The target is beta-galactosidase from rosids, possibly a single domain of the enzyme.

Target sequence: MSQSPEVRLSCEHGWHIAAINFASFGTPEGKCGTFTPGNCHADMLTIVKKACIGQDGCSIPISAAKLGDPCPGVVKRFVVEALCSE

Starting nanobody, numbered sequentially along the chain rather than by an antibody scheme: QVQLQESGGGLVQAGGSLRLSCAASGTDFSLADLGWYRQAPGKERELVASISRGGSINYADSVKGRFTISRDNAKNTVYLQMNSLKPEDTAVYYCAVILSSSGPVKILEVYWGQGTQVTVSS

Computed backbone of the complex, before any changes:
């Protein structure tokens, strides 16, 4: 657990994570407000919401995403789009 | 598009040294947190070392005192100097680039390279 790969998502001081608009491990496409899954998509939305909603910041366990590799042999990235609110 | 290329892996005897490099294109490293991860067969990928855009460094306990992470923002390159290598260091080593936006909509992006194999023989 403590040695598992994690990445940190945080809001600015005084703000909390109010929503997760997009979360994917794979080959997502687009930019802020327009992210879509590409040909390779492990849906991370539930995992990220559970870890992060209502928090100032959270650590996201990437290892859980690796259990289901959506496209072996393809270089992948992780993308989260979140809304911070006062 | 961010692209990452790791290099410097190979076969080395226990007690030996290797220096890994990761060159990036499509991003400005001065705005990024950087890291090295490794994954041994049958194991989860684990963080080995990280260096923030502000220069804060962290190491996994298993590599402290033996490995050194550094960055050269002018070359968009991150390094891992690995000394006193042990057979348990055998793994594929991945560099990672972590980008976060500011403001009320947060975009967190983690990019990974394809990895470079490090094999430490006893």
């Amino acid at each position: 657990m403590s040695q598992s790969p994690e990445v940190r998502l945080s809001c600015e001081h005084g703000w909390h994570i109010a929503a997760i608009n997009f979360a994917s491990f794979g080959t997502p496409e687009g930019k802020c407000g327009t992210f879509t899954p590409g040909n390779c998509h492990a849906d991370m939305l539930t995992i990220v919401k559970k870890a992060c909603i209502g928090q100032d910041g959270c650590s996201i366990p990437i290892s859980a995403a690796k259990l289901g590799d959506p496209c072996p042999g393809v270089v992948k990235r992780f993308v989260v789009e979140a809304l911070c609110s006062e | 598009q961010v692209q990452l290329q790791e290099s410097g892996g190979g076969l080395v005897q226990a007690g030996g040294s290797l220096r890994l490099s990761c060159a990036a294109s499509g991003t400005d490293f001065s705005l990024a947190d950087l890291g090295w991860y490794r994954q041994a067969p049958g194991k989860e990928r684990e963080l080995v070392a990280s260096i923030s855009r502000g220069g804060s460094i962290n190491y996994a306990d298993s590599v402290k005192g033996r490995f050194t992470i550094s960055r050269d923002n002018a070359k968009n390159t991150v390094y891992l100097q690995m000394n006193s290598l042990k057979p348990e260091d055998t793994a594929v080593y991945y560099c990672a680039v972590i980008l976060s936006s500011s403001g009320p909509v947060k975009i967190l992006e983690v990019y990974w390279g394809q990895g470079t194999q490090v094999t430490v023989s006893s």

All structures here are computed rather than measured, and every effect is inferred by comparing predicted interfaces.

## Round 1: position 102

Incorporating S102->P is predicted to leave affinity about the same. The serine, in the binder's CDR3 loop, only grazes target E12, and the proline does likewise. Losing the hydroxyl and stiffening the backbone seem to matter little at so marginal a contact, and the starting design remains the parent.

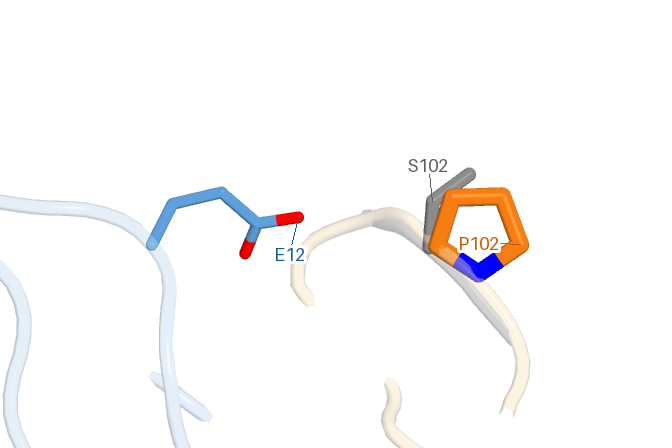
S102->P beside target E12, with the old side chain in gray, the new one in orange and target residues in blue. The close-ups each come from a single predicted structure, whose polar contacts are dashed; the text follows the consensus of the predictions, so the two can differ.

## Round 2: position 106

The predicted effect of K106->A is favorable for binding. The CDR3 lysine lies against target L9 and forms a backbone hydrogen bond with target A82, and alanine keeps only that bond. Binder G103, P104 and I107 also lose contacts with target E12, W15 and E81, respectively. These losses do not explain the gain, but they suggest that the long, charged side chain is dispensable. This variant becomes the parent.

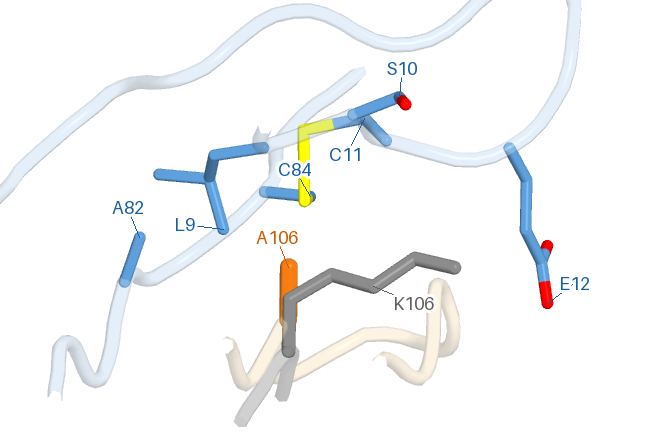
K106->A with target L9, E12, A82 and C84.

## Round 3: positions 102, 108 and 111

Once the S102->A + L108->A + Y111->V variant is adopted, the binder is expected to hold the target more loosely. Binder L108 spans target V7, R8 and L9, whereas alanine reaches only L9, though the backbone bond to target V80 survives. Position 102 slips from target C11 to glancing contacts, and valine at 111 still meets target R77. Reduced hydrophobic cover at 108 is a plausible cause, but it is not isolated. The parent stands.

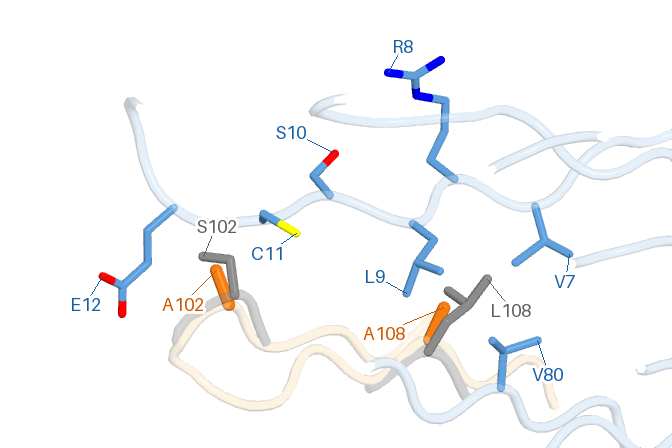
L108->A and S102->A along target V7 to E12, with V80.

## Round 4: positions 102, 103 and 105

It would seem from the prediction that S102->D + G103->L + V105->Y leaves affinity far lower. The aspartate brings a negative charge close to target E12. Leucine presses against target E12 and W15, where glycine made only light contact, and tyrosine extends the valine's contacts with target C32 and E81 to A82 and L83. Charge repulsion and crowding may outweigh the added surface, and the changes are dropped.

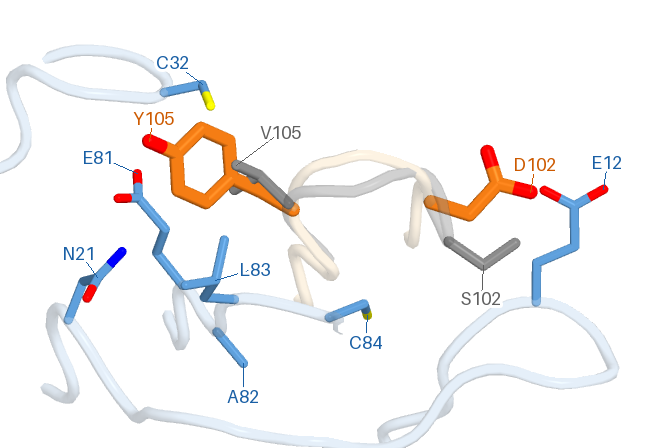
V105->Y and S102->D with target E12, C32, E81, A82 and L83.

## Round 5: positions 104, 105 and 109

Incorporating P104->W + V105->L + E109->M is predicted to reduce affinity, and the binder docks differently. Position 104 trades its backbone bond to target C84 for one to F78, with the tryptophan among target F25, I62 and L67. Position 105 moves from target C32 and E81 to V7 and F78, and 109 from V79 to L9, A82 and C84. These hydrophobic contacts apparently do not make up for the original pairing, so the parent is kept.

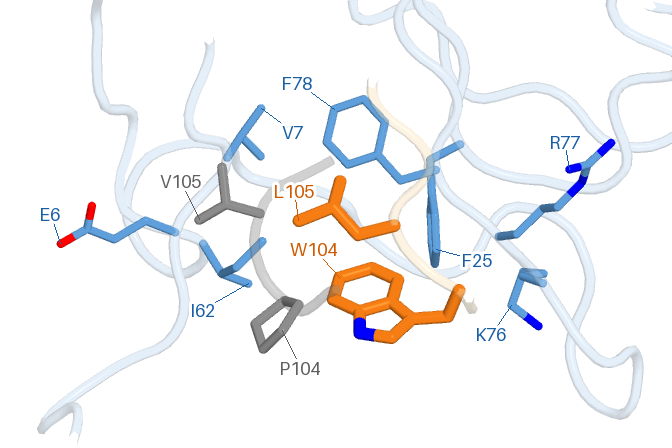
P104->W and V105->L near target V7, F25, I62 and F78, with the old binder laid onto the new pose.

## Round 6: positions 34, 54 and 102

For L34->P + G54->Y + S102->G, the computed effect on binding is roughly neutral. Binder positions 34 in CDR1 and 54 in CDR2 have no lasting contact with the target before or after. Glycine at 102 gives up the serine's contact with target C11 and just brushes S10 and E12, again suggesting a tolerant site. The parent is unchanged.

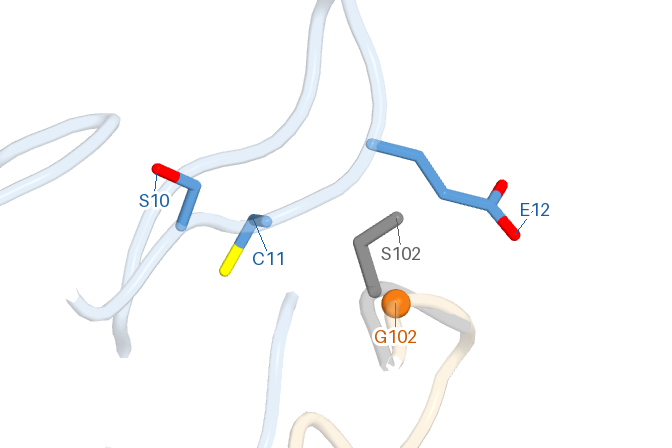
S102->G beside target S10, C11 and E12.

## Round 7: positions 101, 102 and 104

With S101->E + S102->D + P104->D adopted, the modelled binder holds the target more loosely. Position 101 still skims target S10, and 102 loses its contact with target C11. D104 keeps the backbone bond to target C84 and meets W15, but sits close to the like-charged E12. Adding acids near that glutamate probably costs something, as may losing the proline's rigidity. None of the changes is kept.

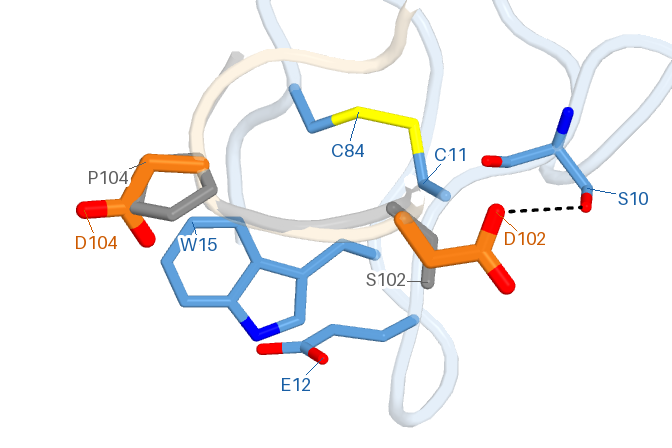
P104->D and S102->D with target S10, C11, E12, W15 and C84.

## Round 8: positions 101, 104 and 109

It would seem that S101->L + P104->L + E109->Y leaves predicted affinity much lower. The pose shifts: position 101 leaves target S10, and the backbone at 104 bonds to target F78 instead of C84. Y109, away from target V79, lies against L9, S10 and C84 and hydrogen bonds to the S10 backbone. As in round 5, hydrophobic replacements at both 104 and 109 accompany a loop out of register. The parent stays.

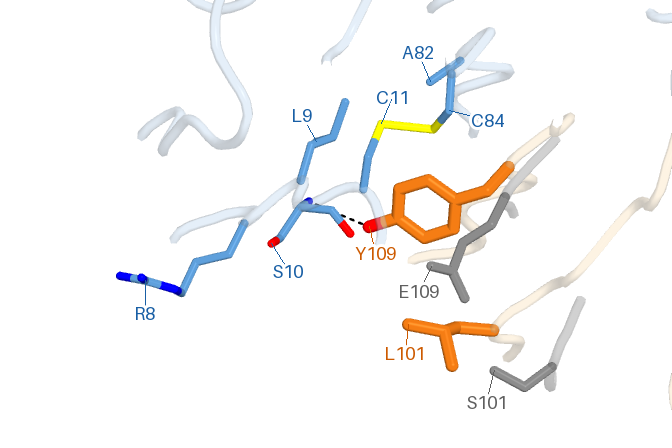
E109->Y and S101->L near target L9, S10 and C84, with the old binder laid onto the new pose.

## Round 9: positions 101, 105 and 106

Incorporating S101->P + V105->R + A106->N is expected to reduce affinity sharply. In the parent, these positions touch target S10 lightly, rest against C32 and E81, and bond to the A82 backbone, respectively. The variant cannot be placed reliably on the target, so there are no new contacts to explain the loss, and it is discarded.

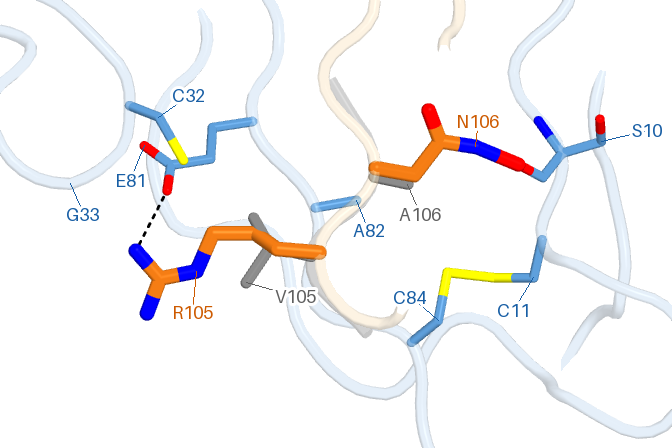
A106->N and V105->R with target C32, E81, A82 and C84.

## Round 10: position 102

The change S102->N comes out about neutral for predicted binding. Asparagine keeps the serine's contact with target C11 and adds one with E12, without bringing a negative charge. The extra contact yields no clear benefit, and the parent retains serine.

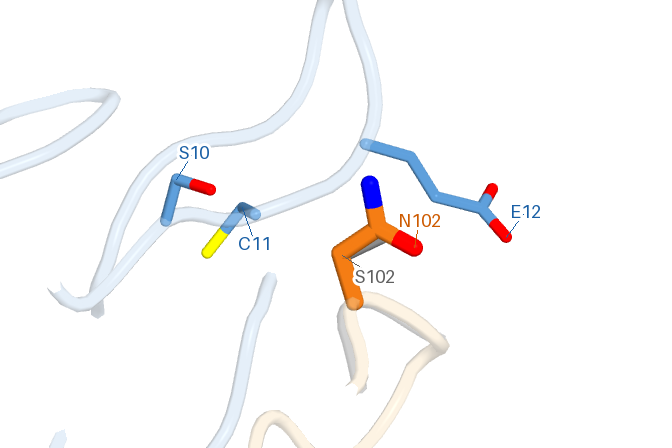
S102->N beside target S10, C11 and E12.

## Round 11: positions 28, 102 and 107

Once the D28->I + S102->R + I107->T variant is adopted, the binder is predicted to hold the target more tightly. Position 28, in CDR1, stays clear of the interface. Arginine widens the contact at 102 from target C11 to S10 and E12, a sensible setting for a positive charge, although no salt bridge appears. Threonine at 107 keeps target C32 and exchanges F35 for E81, which may suit its polar hydroxyl. No change can be credited alone, and all are carried into the new parent.

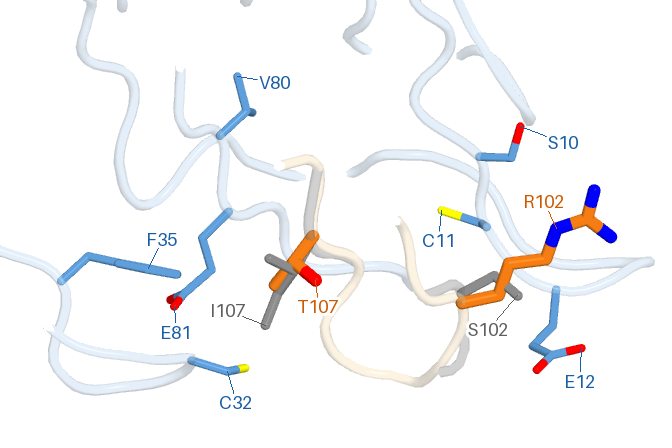
I107->T and S102->R with target S10, C11, E12, C32, F35 and E81.

## Round 12: positions 54, 100 and 102

It would seem that G54->Y + S100->T + R102->T leaves computed affinity about where it was. Position 54 again makes no stable contact, and T100 gains a faint one with target R8. Threonine at 102 replaces the arginine's broad contact with light touches on target S10 and E12, which argues against arginine being essential. The parent is retained.

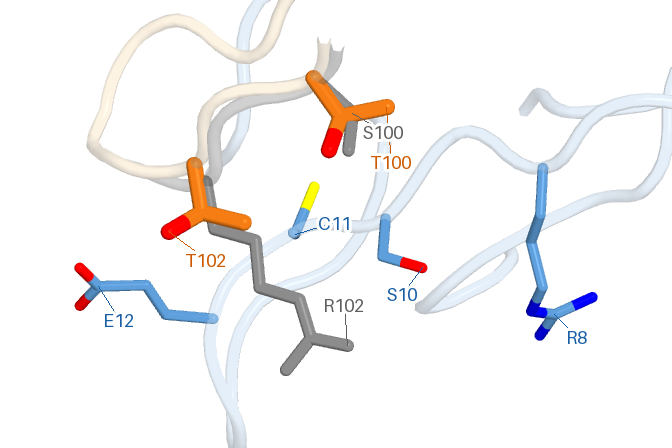
R102->T and S100->T with target R8, S10, C11 and E12.

## Round 13: position 99

Incorporating L99->F is predicted to reduce affinity, although neither side chain engages the target consistently. Elsewhere, the binder's framework residues E44 and W112 lose target A65 and R77, while binder E109 and Y111 gain a salt bridge and a hydrogen bond to R77. The contacts give no clear explanation, but the larger ring may disturb how CDR3 sits. Leucine is kept.

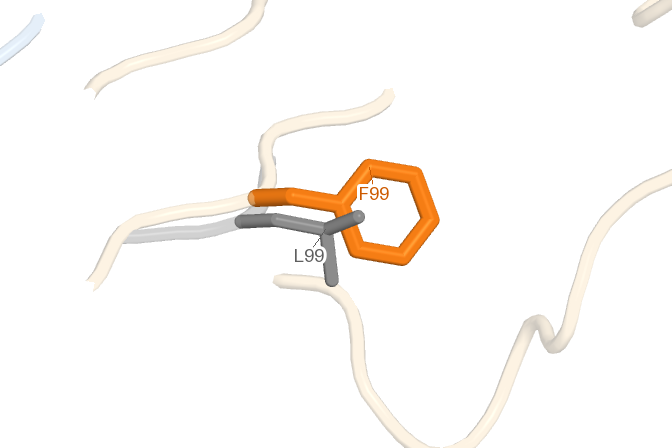
L99->F, with no target residue close enough to be drawn.

## Round 14: position 102

For R102->K, the modelled effect on binding is essentially neutral. Lysine preserves both the positive charge and the contacts with target S10, C11 and E12, so the arginine's guanidinium group appears to have no special role. The parent keeps R102.

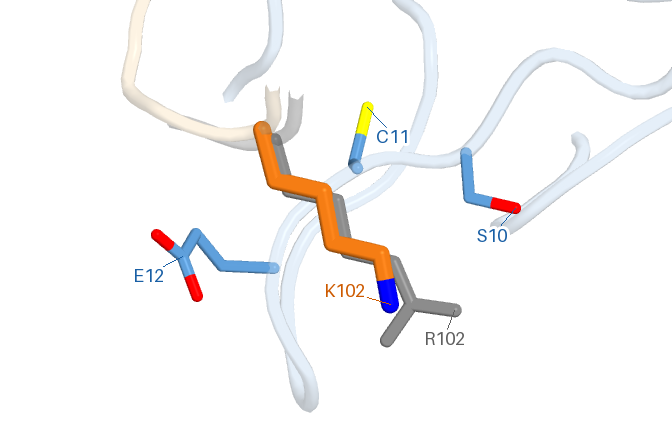
R102->K beside target S10, C11 and E12.

## Round 15: positions 109, 110 and 111

With E109->W + V110->Y + Y111->W adopted, the binder is expected to hold the target far more loosely. Position 109 adds target R77 to its contacts with F35 and V79, and 111 stays against R77. Y110 retains target V7 and the backbone bond to F78, but shifts its side-chain contact from F78 to I62. Meanwhile binder T107 loses target C32, and L108 loses R8 and L9. The added bulk may pry the neighboring stretch away, and the variant is set aside.

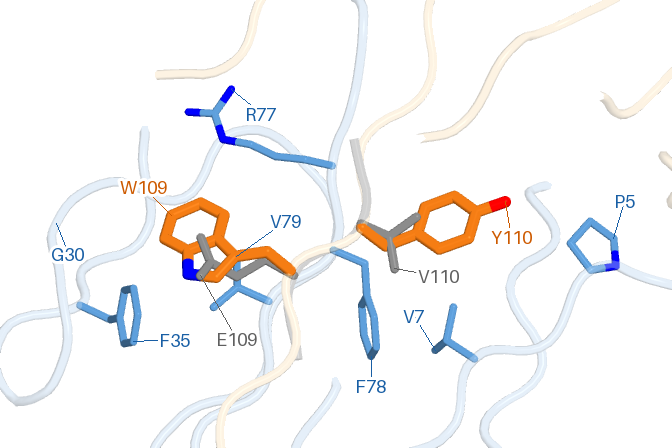
V110->Y and E109->W with target V7, F35, R77, F78 and V79.

## Round 16: position 103

It would seem that G103->H leaves predicted affinity lower. Glycine grazes target E12 and C84, whereas histidine rests against E12, and binder R102 gains a backbone bond to that residue. The new contacts do not account for the loss. Together with leucine in round 4, the result suggests that the loop benefits from glycine's small size or backbone freedom. G103 stays.

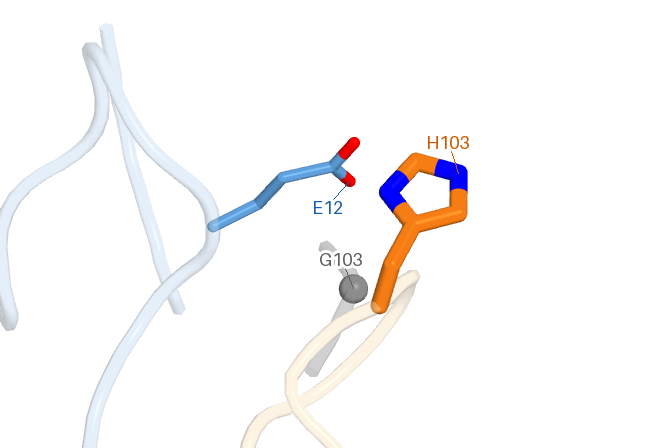
G103->H beside target E12.

## Round 17: position 108

Incorporating L108->N is computed to reduce affinity. Asparagine keeps the backbone bond to target V80, stays against R8 and hydrogen bonds to its backbone, but loses the leucine's contacts with V7 and L9. Binder V110 also loses target V7, and the framework contacts rearrange. A polar bond seems a poor substitute for hydrophobic cover here, consistent with round 3, and the parent keeps leucine.

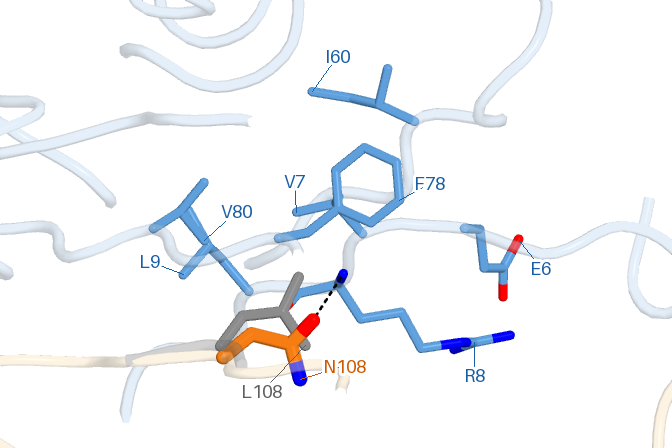
L108->N with target V7, R8, L9 and V80.

## Round 18: positions 98, 104 and 108

The predicted effect of I98->F + P104->S + L108->R is strongly unfavorable for binding. Position 98 still meets target V7, and the backbone bonds from 104 and 108 to target C84 and V80 persist. However, R108 loses target R8 and L9, and binder R102 loses S10 and C11. A charge on this hydrophobic patch is a likely liability, though the other changes may contribute. The parent is unchanged.

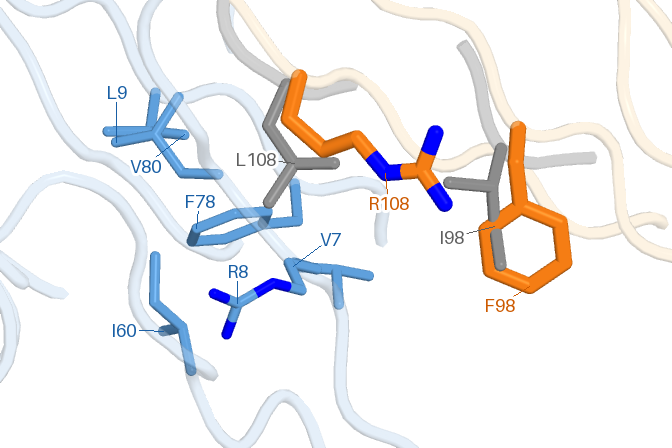
L108->R and I98->F with target V7, R8, L9 and V80.

## The final design

The best design overall is the parent from round 11, carrying D28->I + S102->R + K106->A + I107->T. It is predicted to bind better than the starting nanobody, with moderate confidence in the modelled interface.

Final sequence: QVQLQESGGGLVQAGGSLRLSCAASGTIFSLADLGWYRQAPGKERELVASISRGGSINYADSVKGRFTISRDNAKNTVYLQMNSLKPEDTAVYYCAVILSSRGPVATLEVYWGQGTQVTVSS

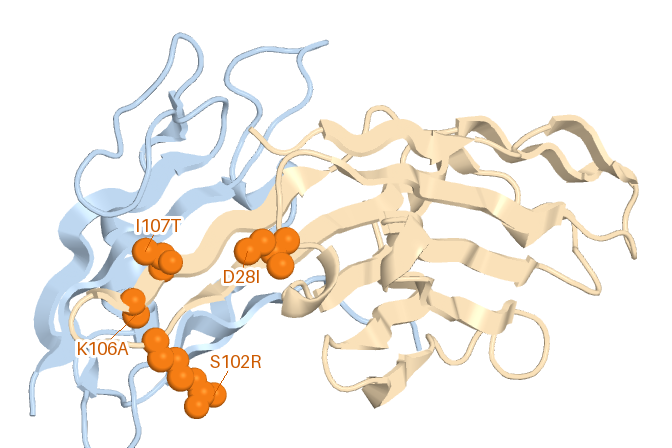
The final complex, with the target in pale blue, the binder in pale orange and side chains that differ from the start as orange spheres.

The predictions favor a CDR3 that runs along the target's strand like an added strand of the sheet, with binder positions 104, 106, 108 and 110 making backbone bonds to target C84, A82, V80 and F78. Leucine at 108 and valine at 110, assisted by I98, cover the hydrophobic surface around target V7, L9 and F78. Between them and the loop tip, alanine is preferred to lysine at 106, and the compact V105 and T107 meet target C32 and E81. Binder E109 lies against target F35 and V79, Y111 against R77, and framework residues Y37, E44, W112 and Q114 complete the interface.

At the tip, the predictions favor keeping G103 and P104, although the proline is only ever replaced alongside other changes. Position 102 accepts a range of neutral and basic side chains. The changes to avoid are a polar residue at 108 and added bulk at 99 or 103 and, on the evidence of combined changes only, a small or charged residue at 108, acids near target E12, large aromatics across 109 to 111, and hydrophobic replacements at 104 and 109 together.